Interviewer: The target is a winged helix-turn-helix transcriptional regulator from Halobacteria, possibly one domain of it: MPGEAEDNGLSDEELDLYGYVSSSKRRVSVVTALKDNPMTPKQVAESADIRLNHVSNVLSELSDEALVTCINPHRKRGRVYRLTEVGDRVSKKVIQNE

The starting nanobody, numbered sequentially along its chain, is: QVQLVESGGGVVQPGRSLRLSCAASGSISSINAMGWYRQAPGKQRELVASIFLKIGFTNYADSVKGRFTISRDNSKNTMYLQMNSLKPEDTAVYYCYARTTVVDSYGRRTLYYYWGQGTQVTVSS

This is the structural model for those sequences.
Amino acid sequence: MPGEAEDNGLSDEELDLYGYVSSSKRRVSVVTALKDNPMTPKQVAESADIRLNHVSNVLSELSDEALVTCINPHRKRGRVYRLTEVGDRVSKKVIQNE
Amino acid sequence: QVQLVESGGGVVQPGRSLRLSCAASGSISSINAMGWYRQAPGKQRELVASIFLKIGFTNYADSVKGRFTISRDNSKNTMYLQMNSLKPEDTAVYYCYARTTVVDSYGRRTLYYYWGQGTQVTVSS
Repeated sequence: MPGEAEDNGLSDEELDLYGYVSSSKRRVSVVTALKDNPMTPKQVAESADIRLNHVSNVLSELSDEALVTCINPHRKRGRVYRLTEVGDRVSKKVIQNE
Repeated sequence: QVQLVESGGGVVQPGRSLRLSCAASGSISSINAMGWYRQAPGKQRELVASIFLKIGFTNYADSVKGRFTISRDNSKNTMYLQMNSLKPEDTAVYYCYARTTVVDSYGRRTLYYYWGQGTQVTVSS
């Protein structure tokens, strides 16, 4: 099936990032919350049922690895985060294997 | 921009140990992760171990947990894979990799992977 390879095919580049995300319940929860739409850290905390300071730490870690990005970085508060293209592919694989 | 040179492969009997080294040169300040993949004949390349340099996160394939240890020296230019209790199924070409992050003038982050040439590990009686 033509679409079958897409669903199973992470590139070599994405395998270490897949392992990084999937090894932490918090990282899994945060990427799962961001799967469908951008969110503020508060919205992620509510969606994932994780304390806000932990969400902020996880978003920083994911940003360092280019898995998320801030859409409105000039704001001091109300920053909105989304998955990058790499983050989206990694998160889909993580969610599939849960 | 990043060059990786592997060493330490060879032929050993089951139960023995090998230590692989991966020396990095070039634009090494931008490296944010390093690790090892391996590829056995007729099989897909698989991730063996990785280390994320900023936070010290390490990850291992299930098949090597407890036997292999990834580490790096204080200079952060050389990464090691200590492979203990080697088994015939560990036979493969081992490739080190480095991942860099480049931030452009628009704040966009791009990941680049660099690969070594590979070193053969053969475990047989």

Designer: All structures and binding changes here are predictions, not measurements.

Interviewer: The binder's Phe57, in CDR2, rests against the target's Tyr20 and Ser23. What is your verdict on F57D: a predicted help, a hindrance, or neither?

Designer: A help. Asp57 still touches Tyr20 and adds a salt bridge to the target's Arg27, so charge pairing probably serves better here than a ring. This design becomes the template for further replacements.

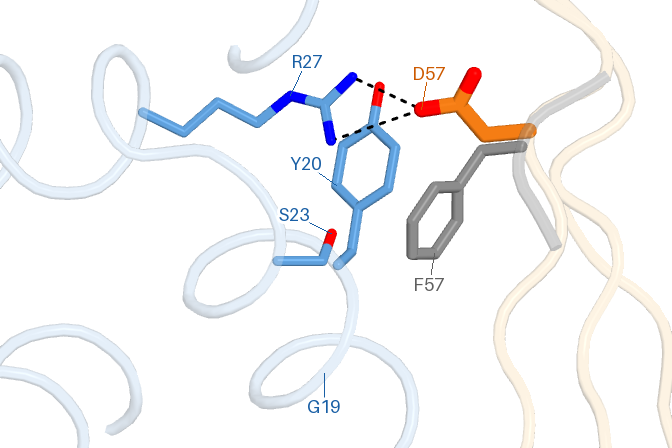
F57D beside the target's Tyr20, Ser23 and Arg27, with the old side chain gray, the new one orange and target residues blue. Dashes in these pictures mark polar contacts in a single prediction; the text goes by what most predictions agree on, which may be fewer bonds.

Interviewer: In CDR2, Ser50 grazes the target's Asp16 and Asn59 hydrogen-bonds to its Gly19 backbone, while CDR3's Tyr113 bonds to its Glu13 and Asp16. Predicted gain, loss or no change from S50G, N59M and Y113N?

Designer: A large loss, with no reliable placement on the target. Asparagine may be too short to replace tyrosine's bonds, but any of the three could be responsible. The template stays.

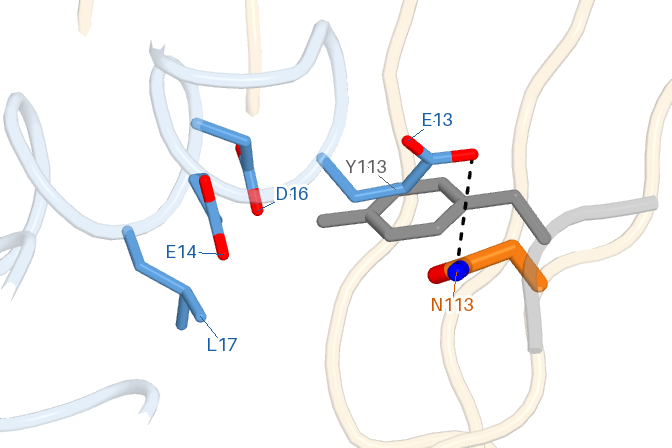
Y113N near the target's Glu13, Asp16 and Leu17.

Interviewer: The binder's Asp57 pairs with the target's Arg27, and CDR3's Tyr97 and Tyr113 both hydrogen-bond to the target's Asp16. In what direction, if any, would D57R, Y97F and Y113G move predicted binding?

Designer: Steeply downward, leaving the binding position uncertain. Two hydroxyls that serve Asp16 disappear and a positive charge faces Arg27; either could hurt.

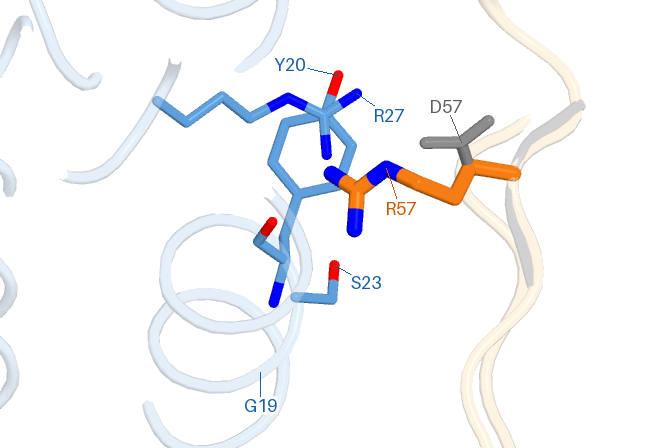
D57R laid onto the template's pose, near the target's Tyr20 and Arg27.

Interviewer: CDR3's Arg109 lies against the target's Ala66, and its Leu111 against the target's Val86. Do R109Y and L111Y, with D57L at the salt bridge, leave predicted binding intact?

Designer: No, they impair it badly, and no dependable complex emerges. Leucine cannot form the salt bridge, and two rings may crowd the surface around Ala66.

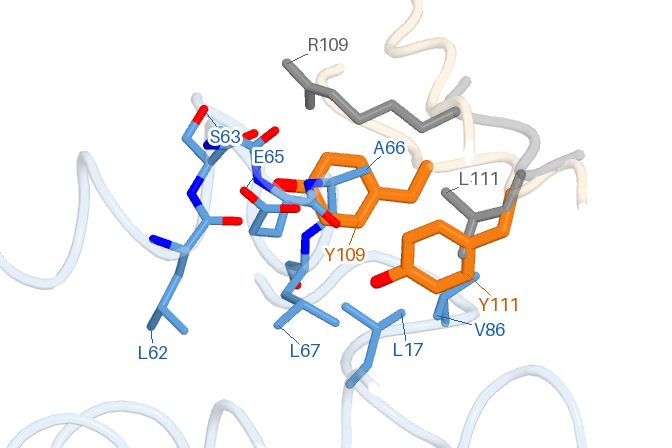
R109Y and L111Y overlaid on the template's pose, near the target's Ala66 and Val86.

Interviewer: CDR2's Phe52 sits against the target's Asp16, Tyr20 and Glu65. With F52D, plus D57E opposite the target's Arg27 and L111Y opposite its Val86, is the design expected to keep, gain or lose binding?

Designer: Likely to lose a great deal; its placement is unresolved. An aspartate between two target acids is plausibly repelled, though the other replacements may contribute.

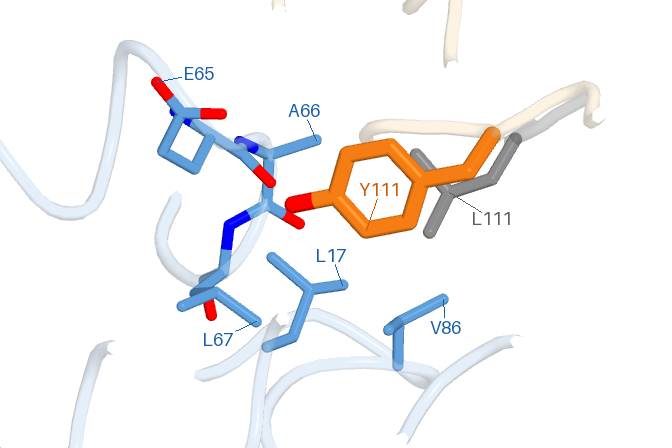
L111Y laid onto the template's pose, near the target's Leu17, Ala66 and Val86.

Interviewer: Take F52A at that same spot, N59E at the bond to the target's Gly19, and Y97N at the bond to its Asp16. A predicted help, a hindrance, or neither?

Designer: A severe hindrance, with no credible docking. Smaller side chains at 52 and 97 probably leave gaps, while glutamate adds negative charge near an acidic surface.

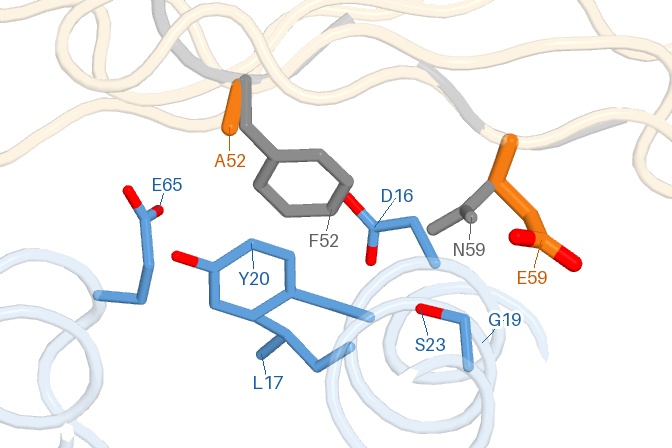
N59E and F52A overlaid on the template's pose, near the target's Asp16, Gly19 and Tyr20.

Interviewer: CDR3's Arg99 forms salt bridges with the target's Asp16 and Glu65 and touches its Leu17. The binder's Ser50 skims Asp16, and its Arg109 meets Ala66. Predicted gain, loss or no change from S50K, R99S and R109Q?

Designer: A heavy loss, without a trustworthy structure. Serine cannot span two acids, which is a plausible cause, though it is not isolated.

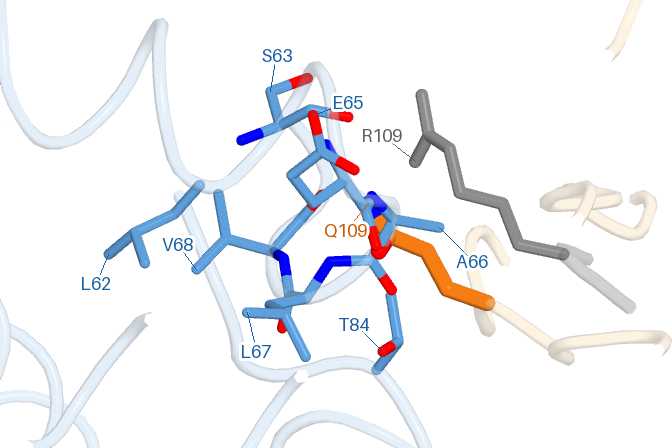
R109Q laid onto the template's pose, near the target's Ser63 and Ala66.

Interviewer: CDR2's Ile55 touches the target's Tyr20 and Glu61. Which way, if any, would predicted binding move with I55V, alongside R99E and R109K at those same two arginines?

Designer: Far downward, and the binder finds no clear seat. R99E is the most suspect, since it puts an acid between the target's Asp16 and Glu65. The template still carries only F57D.

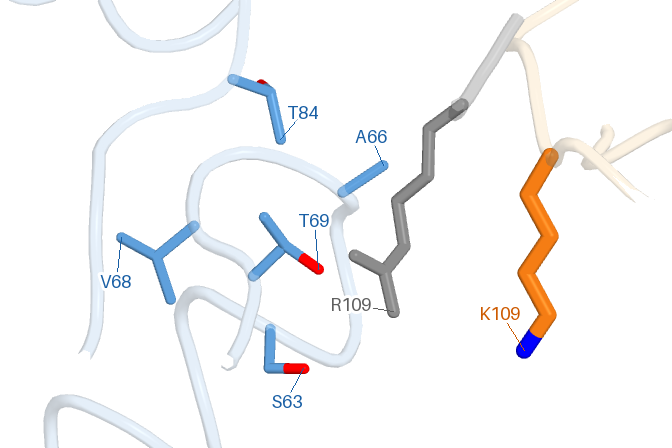
R109K overlaid on the template's pose, near the target's Ser63, Ala66 and Thr69.

Interviewer: CDR1's Asn32 bonds to the target's Asp64 backbone. In CDR3, Arg108 has no lasting contact and Leu111 touches the target's Val86. Do N32T, R108N and L111P leave predicted binding intact?

Designer: Yes, and they improve it greatly. Thr32 hydrogen-bonds to the target's Glu65, Asn108 bonds to its Arg82, and Pro111 covers its Ala66 and Val86. The binder's Thr101, Gly107 and Arg109 also gain bonds to the target's Asp64, Thr69 and Ser63 respectively, although Asp57 leaves Tyr20 and Asn59 loses its Gly19 bond.

Proline may steady CDR3, and removing Arg108 may ease repulsion from Arg82, but the credit is shared. All three enter the template.

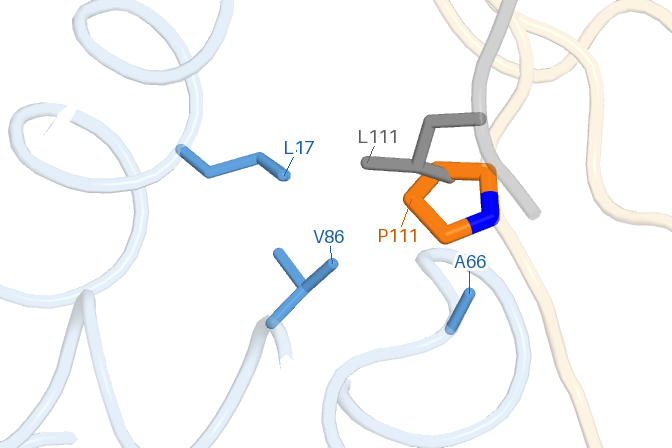
L111P beside the target's Leu17, Ala66 and Val86.

Interviewer: The binder's Phe52 still contacts the target's Asp16, Tyr20 and Glu65. Is F52I alone expected to keep, gain or lose binding?

Designer: Likely to keep it. Ile52 retains Tyr20 and Glu65 but gives up Asp16, whose backbone gains a bond from the binder's framework Tyr37. A sizeable nonpolar side chain seems sufficient without a ring. The template is unchanged.

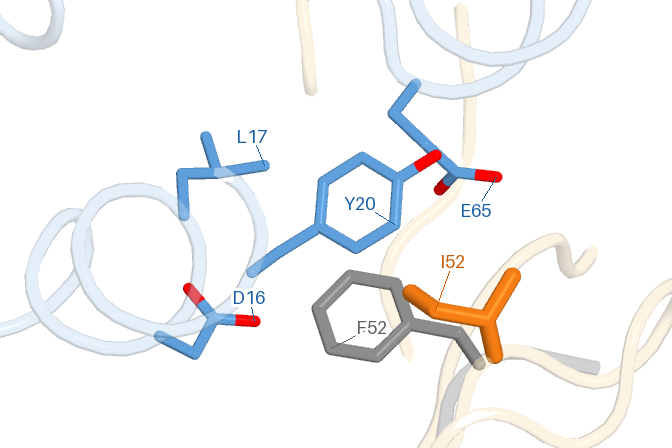
F52I among the target's Asp16, Leu17, Tyr20 and Glu65.

Interviewer: The binder's Thr32 bonds to the target's Glu65, its Lys54 pairs with the target's Asp64, and its Ile55 touches the target's Tyr20 and Glu61. Are T32N, K54R and I55T a predicted help, a hindrance, or neither?

Designer: Neither, really. Asn32 returns to the Asp64 backbone, and Thr55 keeps both neighbors. Arg54 preserves the salt bridge and adds bonds to the target's Asn57 and Ser60, while the binder's Trp115 loses one to the target's Glu13. These positions seem tolerant, or the effects cancel. None is carried forward.

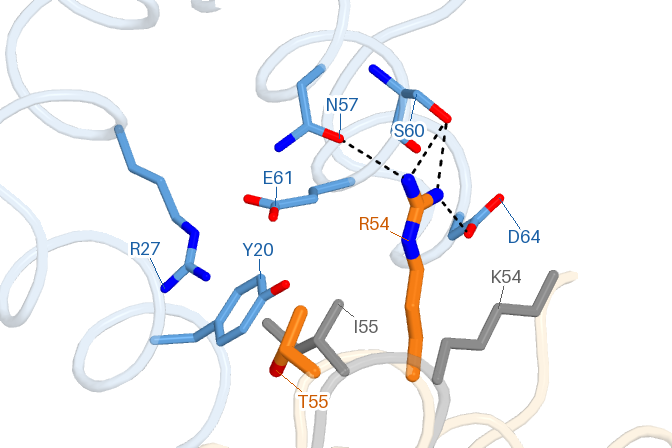
K54R and I55T near the target's Tyr20, Ser60, Glu61 and Asp64.

Interviewer: The binder's Arg109 now bonds to the target's Ser63 backbone and lies along its Ala66 and Thr69. Predicted gain, loss or no change from R109E?

Designer: A large loss from this one replacement, with no convincing complex. Glutamate is shorter, cannot donate that hydrogen bond, and is probably unwelcome near the target's Asp64 and Glu65.

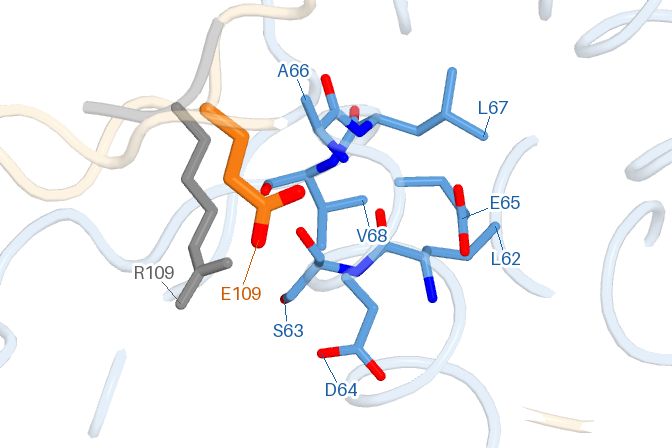
R109E laid onto the template's pose, near the target's Ser63, Asp64 and Ala66.

Interviewer: In CDR3, Thr100 has no persistent contact and Thr110 only brushes the target's Ala66. Which way, if any, would T100V and T110S move predicted binding, together with F52I beside the target's Asp16, Tyr20 and Glu65?

Designer: Upward. Ile52 holds Tyr20 and Glu65, and the binder's Tyr37 gains contacts with the target's Glu13, Leu15 and Asp16, while Ile55 loses its own. Val100 and Ser110 add no contacts. Since F52I alone is neutral, one or both probably matter, but the contacts do not explain how. This becomes the template.

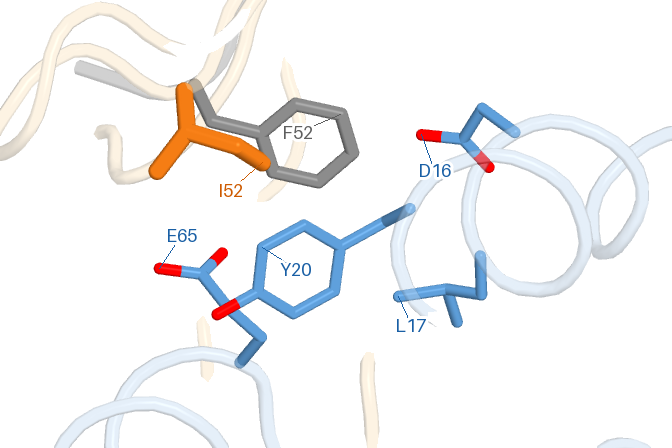
F52I beside the target's Asp16, Tyr20 and Glu65.

Interviewer: The binder's Lys54 pairs with the target's Asp64, its Arg109 bonds to the target's Ser63, and its Ser110 grazes Ala66. Do K54R, R109K and S110T leave predicted binding intact?

Designer: No, they impair it severely, and the orientation becomes doubtful. Arg54 and Thr110 are each tolerated in earlier designs, so suspicion falls on Lys109, which keeps the charge but has fewer ways to donate hydrogen bonds.

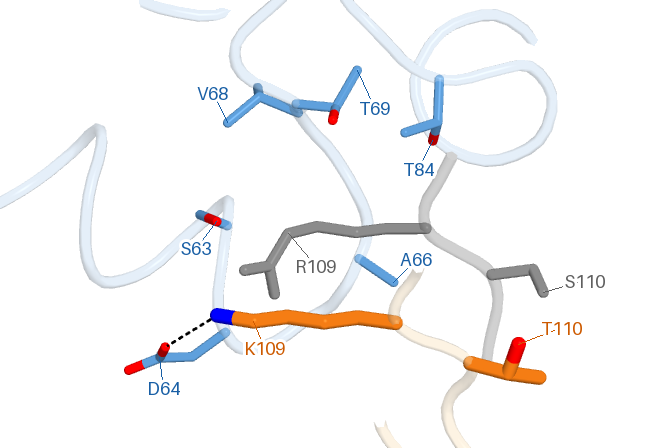
R109K and S110T near the target's Ser63, Ala66 and Thr69.

Interviewer: The binder's Pro111 nestles against the target's Leu17, Ala66 and Val86. Is P111M expected to keep, gain or lose binding?

Designer: Likely to lose much of it, with no firm placement. Methionine is also nonpolar, so proline's compactness or rigidity probably matters. Leucine is accommodated earlier, but in a CDR3 with different contacts.

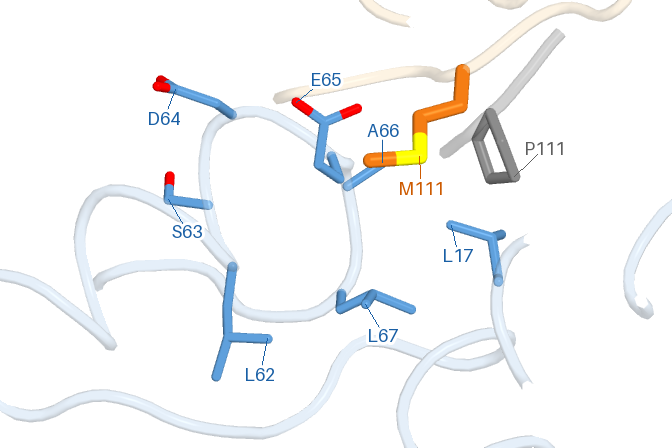
P111M overlaid on the template's pose, near the target's Leu17 and Ala66.

Interviewer: The binder's Ile52 touches the target's Tyr20 and Glu65, its Asn59 again bonds to the Gly19 backbone, and its Arg109 holds Ser63. Are I52V, N59T and R109Y a predicted help, a hindrance, or neither?

Designer: A major hindrance, leaving the fit undetermined. Shorter side chains at 52 and 59 may lose reach, and tyrosine probably cannot mimic arginine's bonds. Their shares cannot be separated.

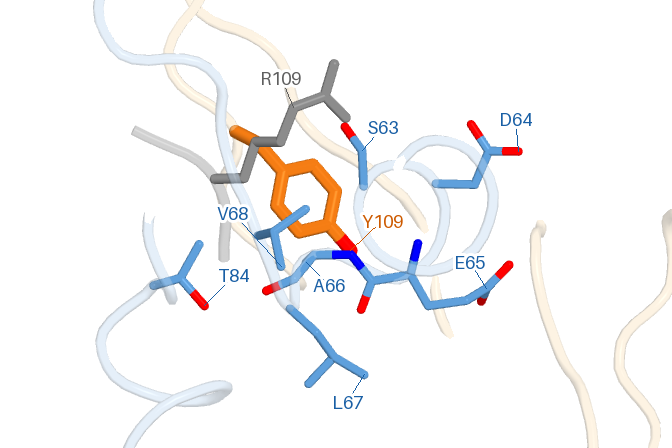
R109Y laid onto the template's pose, near the target's Ser63 and Ala66.

Interviewer: The binder's Arg99 still bridges the target's Asp16 and Glu65 beside Leu17. Predicted gain, loss or no change from R99D?

Designer: A large loss, with no reliable bound structure. Aspartate presumably turns two attractions into repulsions, and the designs with serine or glutamate here also fare badly.

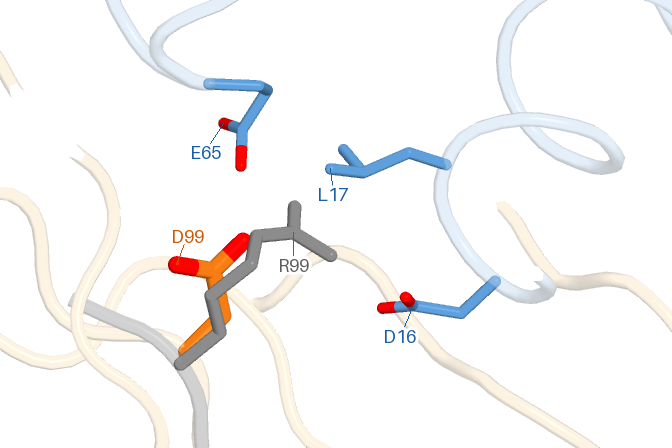
R99D overlaid on the template's pose, near the target's Asp16, Leu17 and Glu65.

Interviewer: Which design is best overall?

Designer: The one carrying N32T, F52I, F57D, T100V, R108N, T110S and L111P. It has a confidently modelled interface and is predicted to bind far better than the start: QVQLVESGGGVVQPGRSLRLSCAASGSISSITAMGWYRQAPGKQRELVASIILKIGDTNYADSVKGRFTISRDNSKNTMYLQMNSLKPEDTAVYYCYARVTVVDSYGNRSPYYYWGQGTQVTVSS

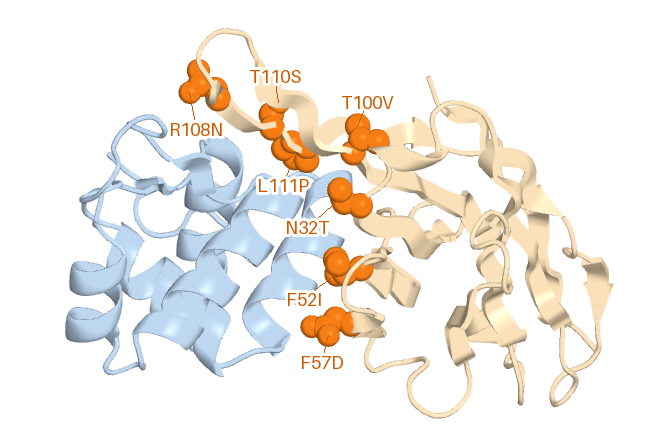
The whole final complex, with the target pale blue, the binder pale orange and side chains that differ from the start as orange spheres.

Interviewer: What does this target want from a binder?

Designer: The predictions favor positive charges and hydrogen-bond donors facing its acidic helices. Single replacements most clearly support the binder's Arg99 between the target's Asp16 and Glu65, Arg109 at its Ser63, and compact Pro111 against its Leu17, Ala66 and Val86. An acid suits binder position 57, opposite the target's Arg27.

Less directly, they favor keeping the binder's Tyr37, Tyr97 and Tyr113 around the target's Asp16, phenylalanine or isoleucine at 52 against its Tyr20, a positive side chain at 54 for its Asp64, and asparagines at 59 and 108 for its Gly19 and Arg82. Binder positions 32 and 55 appear more forgiving.

They argue against acids at 99 or 109 and methionine at 111. On evidence from combined replacements, they also discourage lysine at 109, rings at 109 or 111, small residues at 52, and removing the tyrosines that hold Asp16.